The target is a VirG-like protein from Gammaproteobacteria.

Target sequence: MRKIFRIALMAATLAGFTGMAQAVEVETAPEPTQDPIVQQLKLNNDQIAKIKALHKQLEADVFKIPTDSVKNGSLINVIQSGKWDEKAVREQLAAFSHIEEQARYYRMKYYFDVSQILTPEQRAEVRSQFAQAMSR

Starting nanobody, numbered sequentially along the chain: QLQLVESGGGLVQAGGSLRLSCTASGRTYIMGWFRQGPGKEREFVALISWSDGDTYYADSVKGRFTISRDNAKNTLYLQMNSLKSEDTAVYYCAAKVRLPGFNKFRTYWGKGTRVTVSS

The predicted pose of the binder on its target:
């Protein structure tokens, strides 16, 4: 609910720039230097370089997700009209859900790939945090 | 509030070349191109990281298309060589802008520029 409502509000705000730019907010993962999961580990230089490369790949993968299925103003128009257009609401909710599912997939893959760079001791140290980050 | 202005689209014969441009009104983190052919969903073409210049391409355009940038002009380019009829599409510039404090991005889209490849 909150993510869908937030995306609709952002889309309506930014869609005021008709014909020039459209924006949808998509969540990724923190930069490795800001990621608490990564920061609590004693990583060597090779591990750091590999994790930074994986984060770059995550950002590229999330960029590839098309967001044009979110139509400017469609959900706001329902609210302002006072007429419950079930079809329009369901189509836009599905569009937001599909974008979020794709972003979550790449985020899960990122943390899995990070876990494979860690030693068994390092991996055990952050196991519960990885499970939580991947299930979100 | 970021504005993206595409140009360079047009009609070109198969086997020909075309160069697209996209000028951004502000700072970006990643820029790239998408395209939407007749009756098709919008698909990824290529991207470039603004900071280090790393590039990624869709398999369908590798070896034929080159993405590049001019930091001084804040302009993204797509050089399209060996064009095929299946490259006919509206080409959209896209930019990802980093949001402060939350590791979130906002993606902006241009209005598109049409490329038609005739046989």
């Amino acid at each position: 609910m909150r993510k869908i409502f937030r995306i609709a509000l952002m889309a309506a705000t930014l869609a005021g720039f008709t014909g020039m730019a459209q924006a949808v907010e998509v969540e990724t993962a923190p930069e490795p230097t800001q990621d608490p999961i990564v920061q609590q580990l004693k990583l060597n230089n090779d591990q750091i370089a590999k994790i930074k490369a994986l984060h770059k790949q995550l950002e590229a993968d999330v960029f590839k997700i098309p967001t044009d299925s979110v139509k400017n103003g469609s959900l706001i128009n329902v609210i302002q009209s006072g007429k419950w257009d079930e079809k329009a609401v369901r189509e836009q909710l599905a569009a937001f859900s599909h974008i979020e599912e794709q972003a979550r997939y790449y985020r899960m893959k990122y943390y899995f790939d990070v876990s494979q760079i860690l030693t068994p001791e390092q991996r055990a140290e952050v196991r519960s945090q990885f499970a939580q980050a991947m299930s979100r | 509030q970021l504005q993206l202005v595409e140009s360079g689209g047009g009609l070109v014969q198969a086997g020909g070349s075309l160069r697209l441009s996209c000028t951004a009104s502000g700072r970006t983190y990643i820029m790239g191109w998408f395209r939407q052919g007749p009756g098709k969903e919008r698909e990824f073409v290529a991207l470039i990281s603004w900071s280090d210049g790393d590039t990624y391409y869709a398999d369908s355009v590798k070896g034929r298309f080159t993405i590049s940038r001019d930091n001084a002009k804040n302009t993204l380019y797509l050089q399209m060589n060996s064009l095929k009829s299946e490259d006919t599409a509206v080409y959209y510039c896209a930019a990802k802008v980093r949001l402060p404090g939350f590791n979130k991005f906002r993606t902006y889209w241009g209005k598109g520029t049409r490329v038609t490849v005739s046989s």

All structures and binding effects described here were computed rather than measured, and would need experimental confirmation.

## Candidate 1: Ser49Ile

The binder's Ser49 made no steady contact with the target. Upon its mutation to isoleucine, the complex was predicted to form more readily, and this candidate became the incumbent, the best design so far. Ile49 rested against target Lys56, and binder Asn103 gained a contact with target Glu27. The larger, nonpolar side chain probably reached the hydrocarbon stem of the lysine where serine could not.

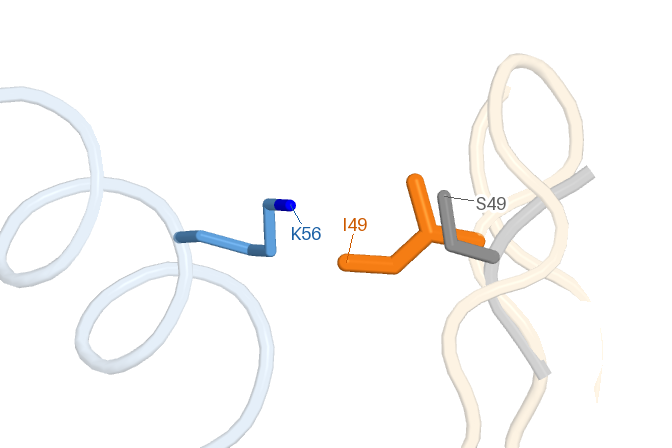
Ser49Ile beside target Lys56, with the old side chain in gray, the new one in orange and the target in blue. Each close-up shows one of several predicted models, with close polar atoms joined by dashes; only those that persist from model to model count as bonds in the text.

## Candidate 2: Arg106Ile

Binder Arg106 touched target Ala23 and formed a salt bridge with Glu25. Judged against the incumbent, Arg106Ile conferred no clear change in predicted binding and was not kept. Isoleucine lay against target Ala23 and Val24, while contacts elsewhere with target Phe63, Glu27 and Thr28 were lost. The new nonpolar packing may have offset the missing charge pair.

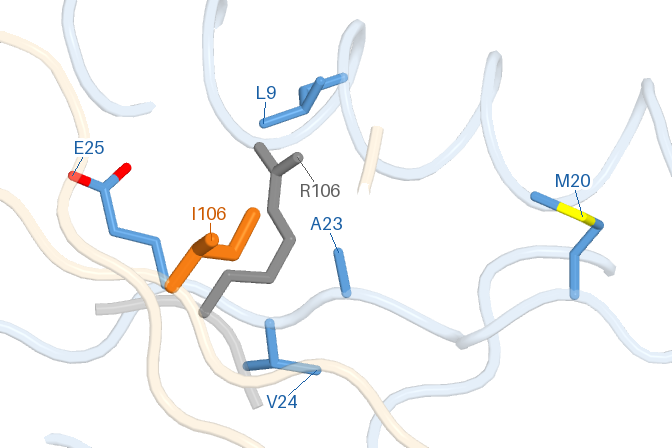
Arg106Ile with target Ala23, Val24 and Glu25.

## Candidate 3: Leu99Val/Thr107Ala

Binder Leu99 leaned on target Glu25, and binder Thr107 shared a backbone hydrogen bond with target Val24. The computed call on Leu99Val/Thr107Ala was far better, and both mutations were carried forward.

Val99 only grazed Glu25, while Ala107 kept the backbone bond and also touched target Thr67. Binder Lys96 gained hydrogen bonds to the backbone of target Val62, Phe63 and Ile65, although contacts elsewhere with target Glu27 and Thr28 lapsed. Smaller side chains may have let the binder's long loop settle more comfortably, but neither mutation could be credited alone.

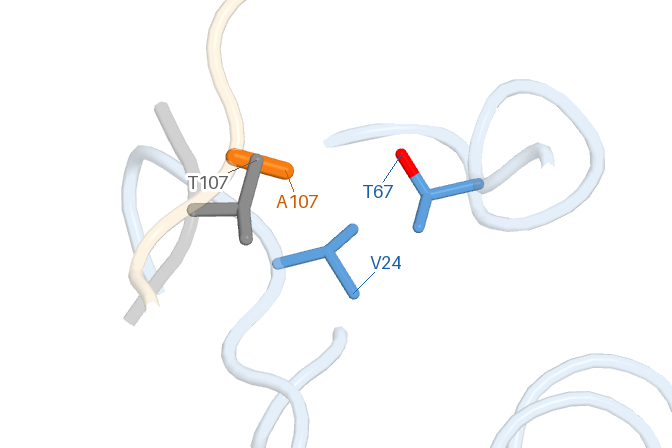
Thr107Ala with target Val24 and Thr67.

## Candidate 4: Ala94Trp

Binder Ala94 sat against target Phe63. Upon mutation to tryptophan, the complex was predicted to form far less readily, and the incumbent stood. The variant could not be placed reliably on the target, so its contacts were unknown. Most likely, a space suited to a methyl group could not hold an indole ring.

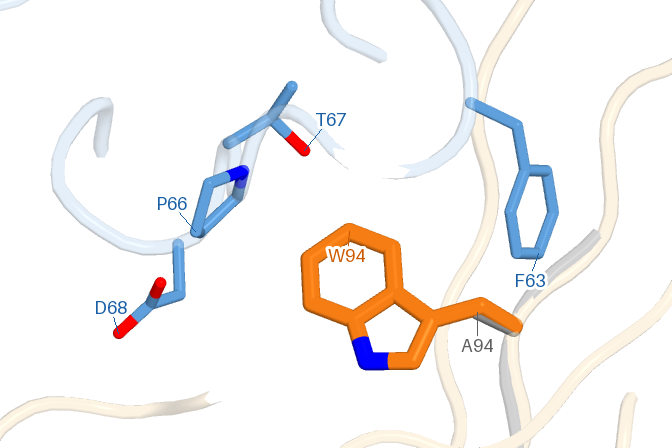
Ala94Trp laid onto the earlier design's pose, with target Phe63, Pro66, Thr67 and Asp68.

## Candidate 5: Lys96Ile

Binder Lys96 touched target Phe63 and hydrogen-bonded to the backbone of Val62, Phe63 and Ile65. Against the incumbent, Lys96Ile left modelled binding about the same and was set aside. Isoleucine kept only the Phe63 packing. Binder Phe105 regained target Thr28, and binder Ala107 lost target Thr67. The lysine's hydrogen bonds may have barely repaid the cost of taking a charged group out of water.

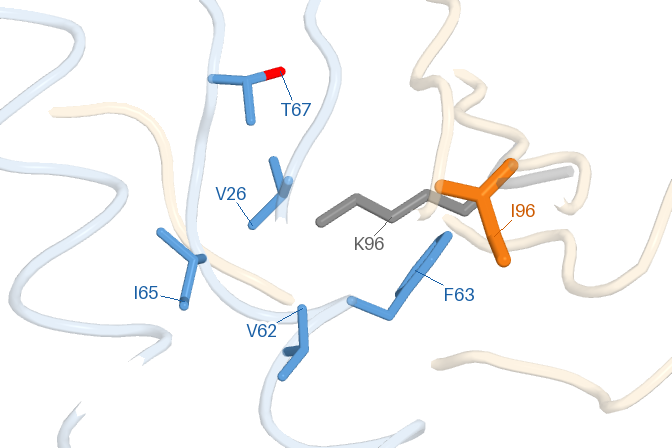
Lys96Ile with target Val62, Phe63 and Ile65.

## Candidate 6: Lys96His

The same lysine, still bonded to the target backbone around Phe63, was next replaced by histidine. The computed call was better, and Lys96His joined the incumbent. His96 packed against target Val62 and Phe63 without those hydrogen bonds, and binder Phe105 exchanged target Val62 for Thr28. A compact, largely uncharged side chain plausibly suited this nonpolar patch of helix better than a long, charged one.

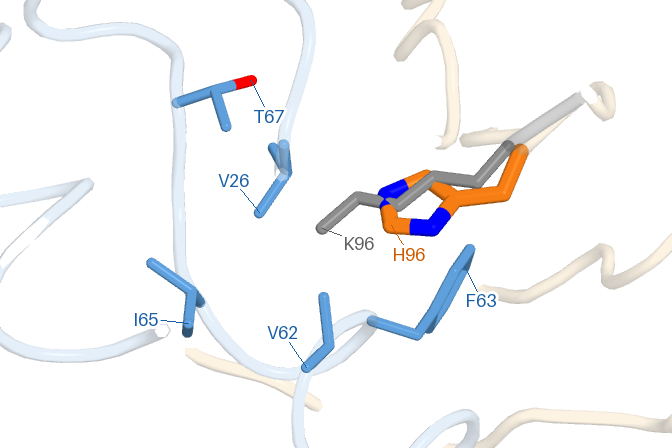
Lys96His with target Val62, Phe63 and Ile65.

## Candidate 7: Phe102Thr

Binder Phe102 had no lasting contact with the target. Upon mutation to threonine, the complex was expected to form about as readily, so the incumbent stayed. Thr102 also found no partner, which probably explained the result. The salt bridge from binder Lys104 to target Glu25 disappeared without evident cost.

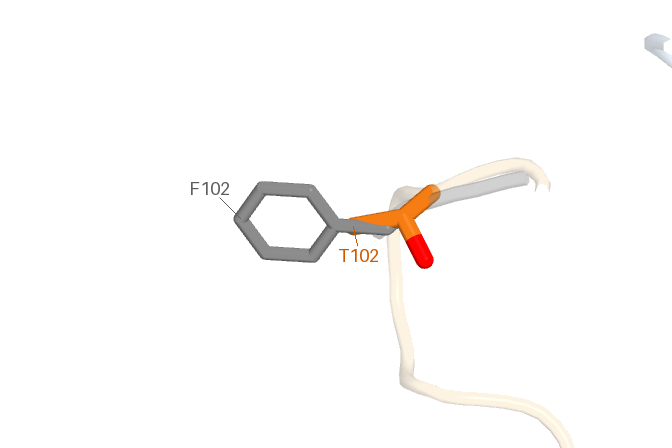
Phe102Thr, with no target residue close enough to be drawn.

## Candidate 8: Leu47Trp

Binder Leu47 lay against Ala60, Phe63 and Lys64 of the target helix. Compared with the incumbent, Leu47Trp conferred essentially no change in predicted binding and was dropped. Tryptophan kept Ala60 and Phe63 but lost Lys64. Other contacts shifted, and binder Arg98 lost its salt bridge to target Glu31. The interface seemed to absorb the extra bulk by rearranging, with no net benefit.

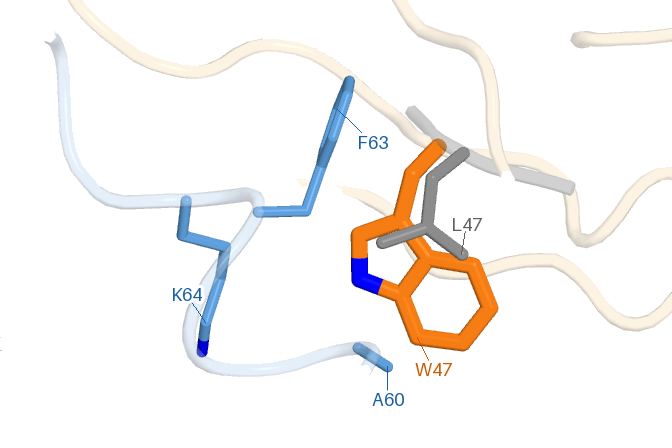
Leu47Trp with target Ala60, Phe63 and Lys64.

## Candidate 9: Tyr29Asp

Binder Tyr29 touched and hydrogen-bonded to target Glu59. For Tyr29Asp, the computed call was no real difference, and tyrosine stayed. Aspartate made no steady target contact, and binder Arg106 stopped packing against target Glu25. The tyrosine may have been dispensable because binder Ile30, Arg98 and Phe105 also engaged Glu59.

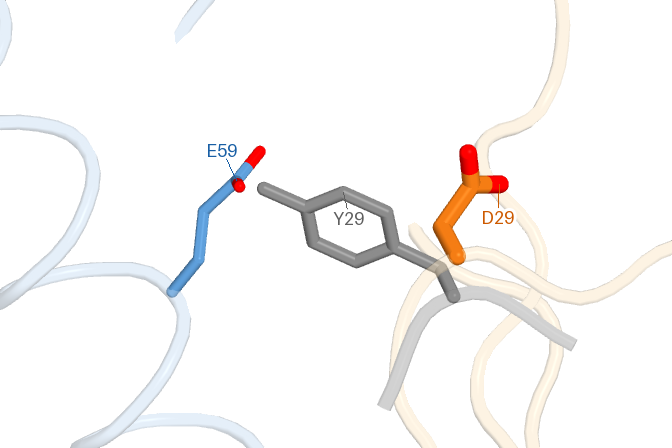
Tyr29Asp with target Glu59.

## Candidate 10: His96Asn

Binder His96 rested on target Val62 and Phe63. With asparagine in its place, the modelled complex formed about as readily, and histidine was retained. Asn96 touched only Phe63, suggesting that another compact, neutral residue could serve without reaching Val62.

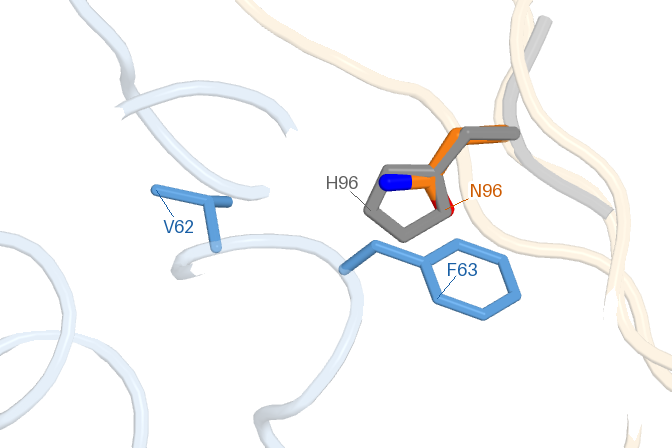
His96Asn with target Val62 and Phe63.

## Candidate 11: Phe105Ile

Binder Phe105 shared a backbone hydrogen bond with target Val26 and touched Thr28 and Glu59. Judged against the incumbent, Phe105Ile left predicted binding about level and was not adopted. Isoleucine kept the backbone bond and Thr28 but traded Glu59 for packing against Val26. Binder Tyr29 also lost its hydrogen bond to Glu59. Pairing with the target strand apparently did not require an aromatic ring.

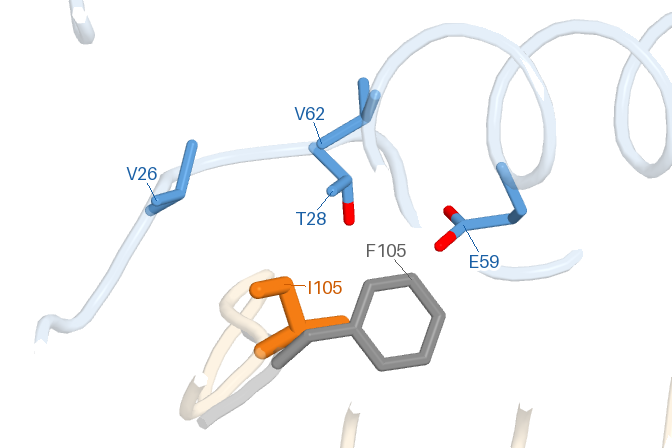
Phe105Ile with target Val26, Thr28, Glu59 and Val62.

## Candidate 12: Ala107Pro

Binder Ala107 was hydrogen-bonded, backbone to backbone, with target Val24. Upon mutation to proline, the complex was predicted to form about as readily, and alanine remained. Proline, which has no amide hydrogen, lost the bond but nestled against target Val24 and Thr67. That packing may have compensated both for the bond and for contacts lost nearby with target Ala23 and Glu25.

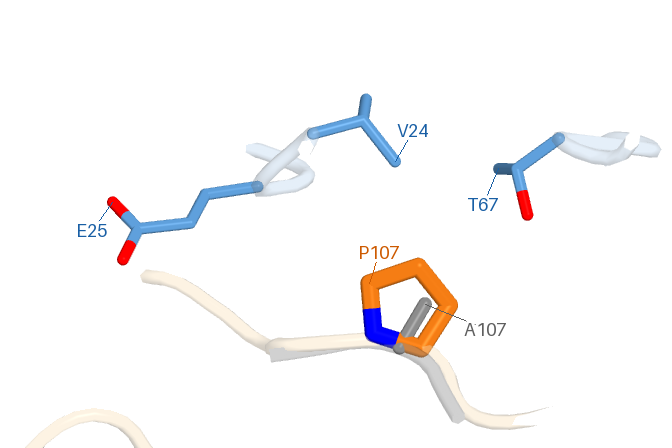
Ala107Pro with target Val24, Glu25 and Thr67.

## Candidate 13: His96Ile/Asn103Tyr

Binder His96 touched target Val62 and Phe63, while binder Asn103 made a backbone hydrogen bond with target Thr28 and touched Ala29 and Pro30. Relative to the incumbent, His96Ile/Asn103Tyr conferred diminished predicted binding and was rejected.

Ile96 kept only Phe63. Tyr103 added a hydrogen bond to Thr28 but lost Ala29. Isoleucine at 96 had earlier only matched lysine, which histidine surpassed, so it may have contributed to the decline. The tyrosine was never tested alone, leaving its share unknown.

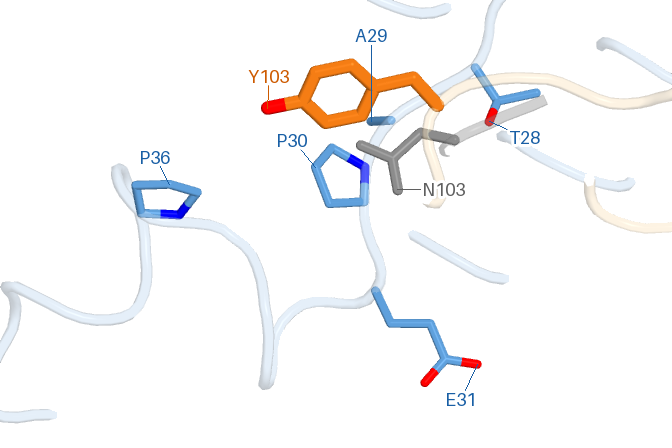
Asn103Tyr with target Thr28, Ala29 and Pro30.

## Candidate 14: Tyr29Leu/Lys104Glu

Binder Tyr29 hydrogen-bonded to target Glu59, and binder Lys104 lay along target Glu25 and Glu27, forming a salt bridge with the former. The computed call on Tyr29Leu/Lys104Glu was worse, and neither mutation was kept.

Leu29 lost Glu59, while Glu104 touched target Val26 and Glu27 and brought a negative charge close to Glu25. Contacts with target Ala29 and Pro66 also went. Since the Tyr29 contact and the Lys104 salt bridge had each been lost harmlessly before, charge repulsion seemed the likeliest cause, though it was not isolated.

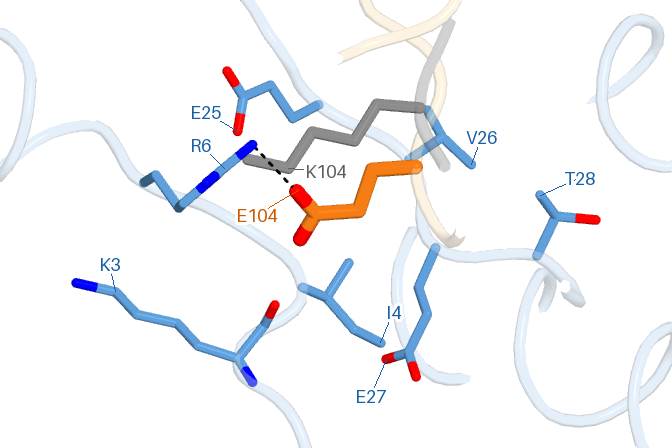
Lys104Glu with target Glu25, Val26 and Glu27.

## Candidate 15: His96Val

Binder His96, which contacted target Val62 and Phe63, was changed to valine. The complex was expected to form about as readily, and the incumbent held. Val96 touched only Phe63, while binder Phe105 picked up target Val62 and binder Lys104 picked up target Val26. This fitted a preference for compact, neutral residues, although the contacts did not clearly explain why valine matched histidine when isoleucine had only matched lysine.

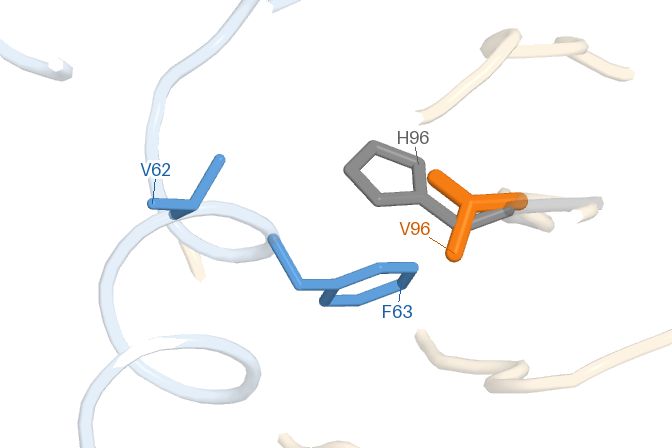
His96Val with target Val62 and Phe63.

## Candidate 16: Ala94Asp/Val99Thr

Binder Ala94 and Val99 touched target Phe63 and Glu25, respectively. Judged against the incumbent, Ala94Asp/Val99Thr weakened predicted binding and was discarded.

Asp94 still met Phe63, but Thr99 had no stable partner. Binder Arg42 lost its salt bridge to target Asp68, and binder Phe34 and Trp109 lost target Pro66, with Trp109 packing against target Ala23 and Thr67 instead. Placing a charge against a phenyl ring was probably costly, but the two mutations' effects could not be separated.

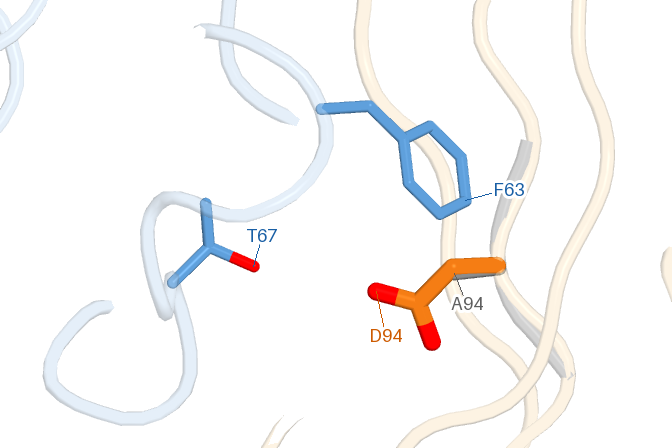
Ala94Asp with target Phe63 and Thr67, the old binder laid onto the new pose.

## What the predictions favored

The best design overall was candidate 6, carrying Ser49Ile/Lys96His/Leu99Val/Thr107Ala. It was predicted to bind far better than the start, with a confidently modelled interface.

Final sequence: QLQLVESGGGLVQAGGSLRLSCTASGRTYIMGWFRQGPGKEREFVALIIWSDGDTYYADSVKGRFTISRDNAKNTLYLQMNSLKSEDTAVYYCAAHVRVPGFNKFRAYWGKGTRVTVSS

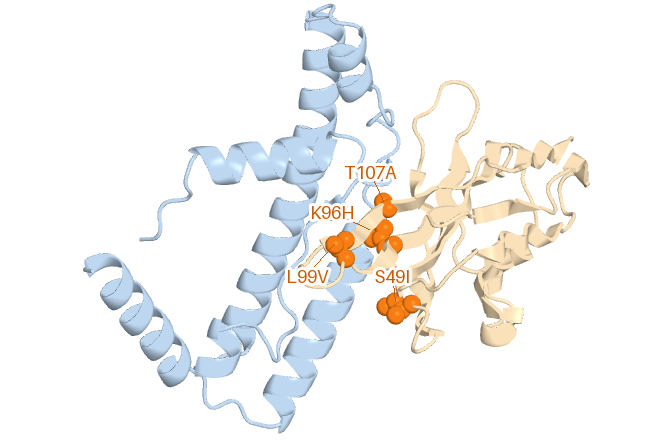
The whole final complex, with the target in pale blue, the binder in pale orange and the side chains that differ from the start as orange spheres.

The predictions favored a binder that gripped two parts of this target. On the helix, target Phe63 was surrounded by binder Ile30, Phe34, Phe44, Leu47, Ala94 and His96. This largely nonpolar cluster did best with small alanine at 94 and histidine, asparagine or valine at 96. Nearby, nonpolar Ile49 of the binder met target Lys56. Salt bridges ran from binder Asp52 and Asp54 to target Lys56, from binder Arg42 to target Asp68, and from binder Arg98 to target Glu31 and Glu59.

Along the target strand and its flanks, binder positions 103, 105 and 107 paired through their backbones with target Thr28, Val26 and Val24. Here the models favored the smaller Val99 and Ala107 together, and binder Lys104 complemented the acidic surface.

The changes to avoid were bulk at binder position 94 and, less certainly because they came in double mutants, negative charge at 94 or 104 and the pairing of Ile96 with Tyr103. The single mutations tried at 29, 47, 102, 105 and 106, like proline at 107, were tolerated but brought no predicted gain.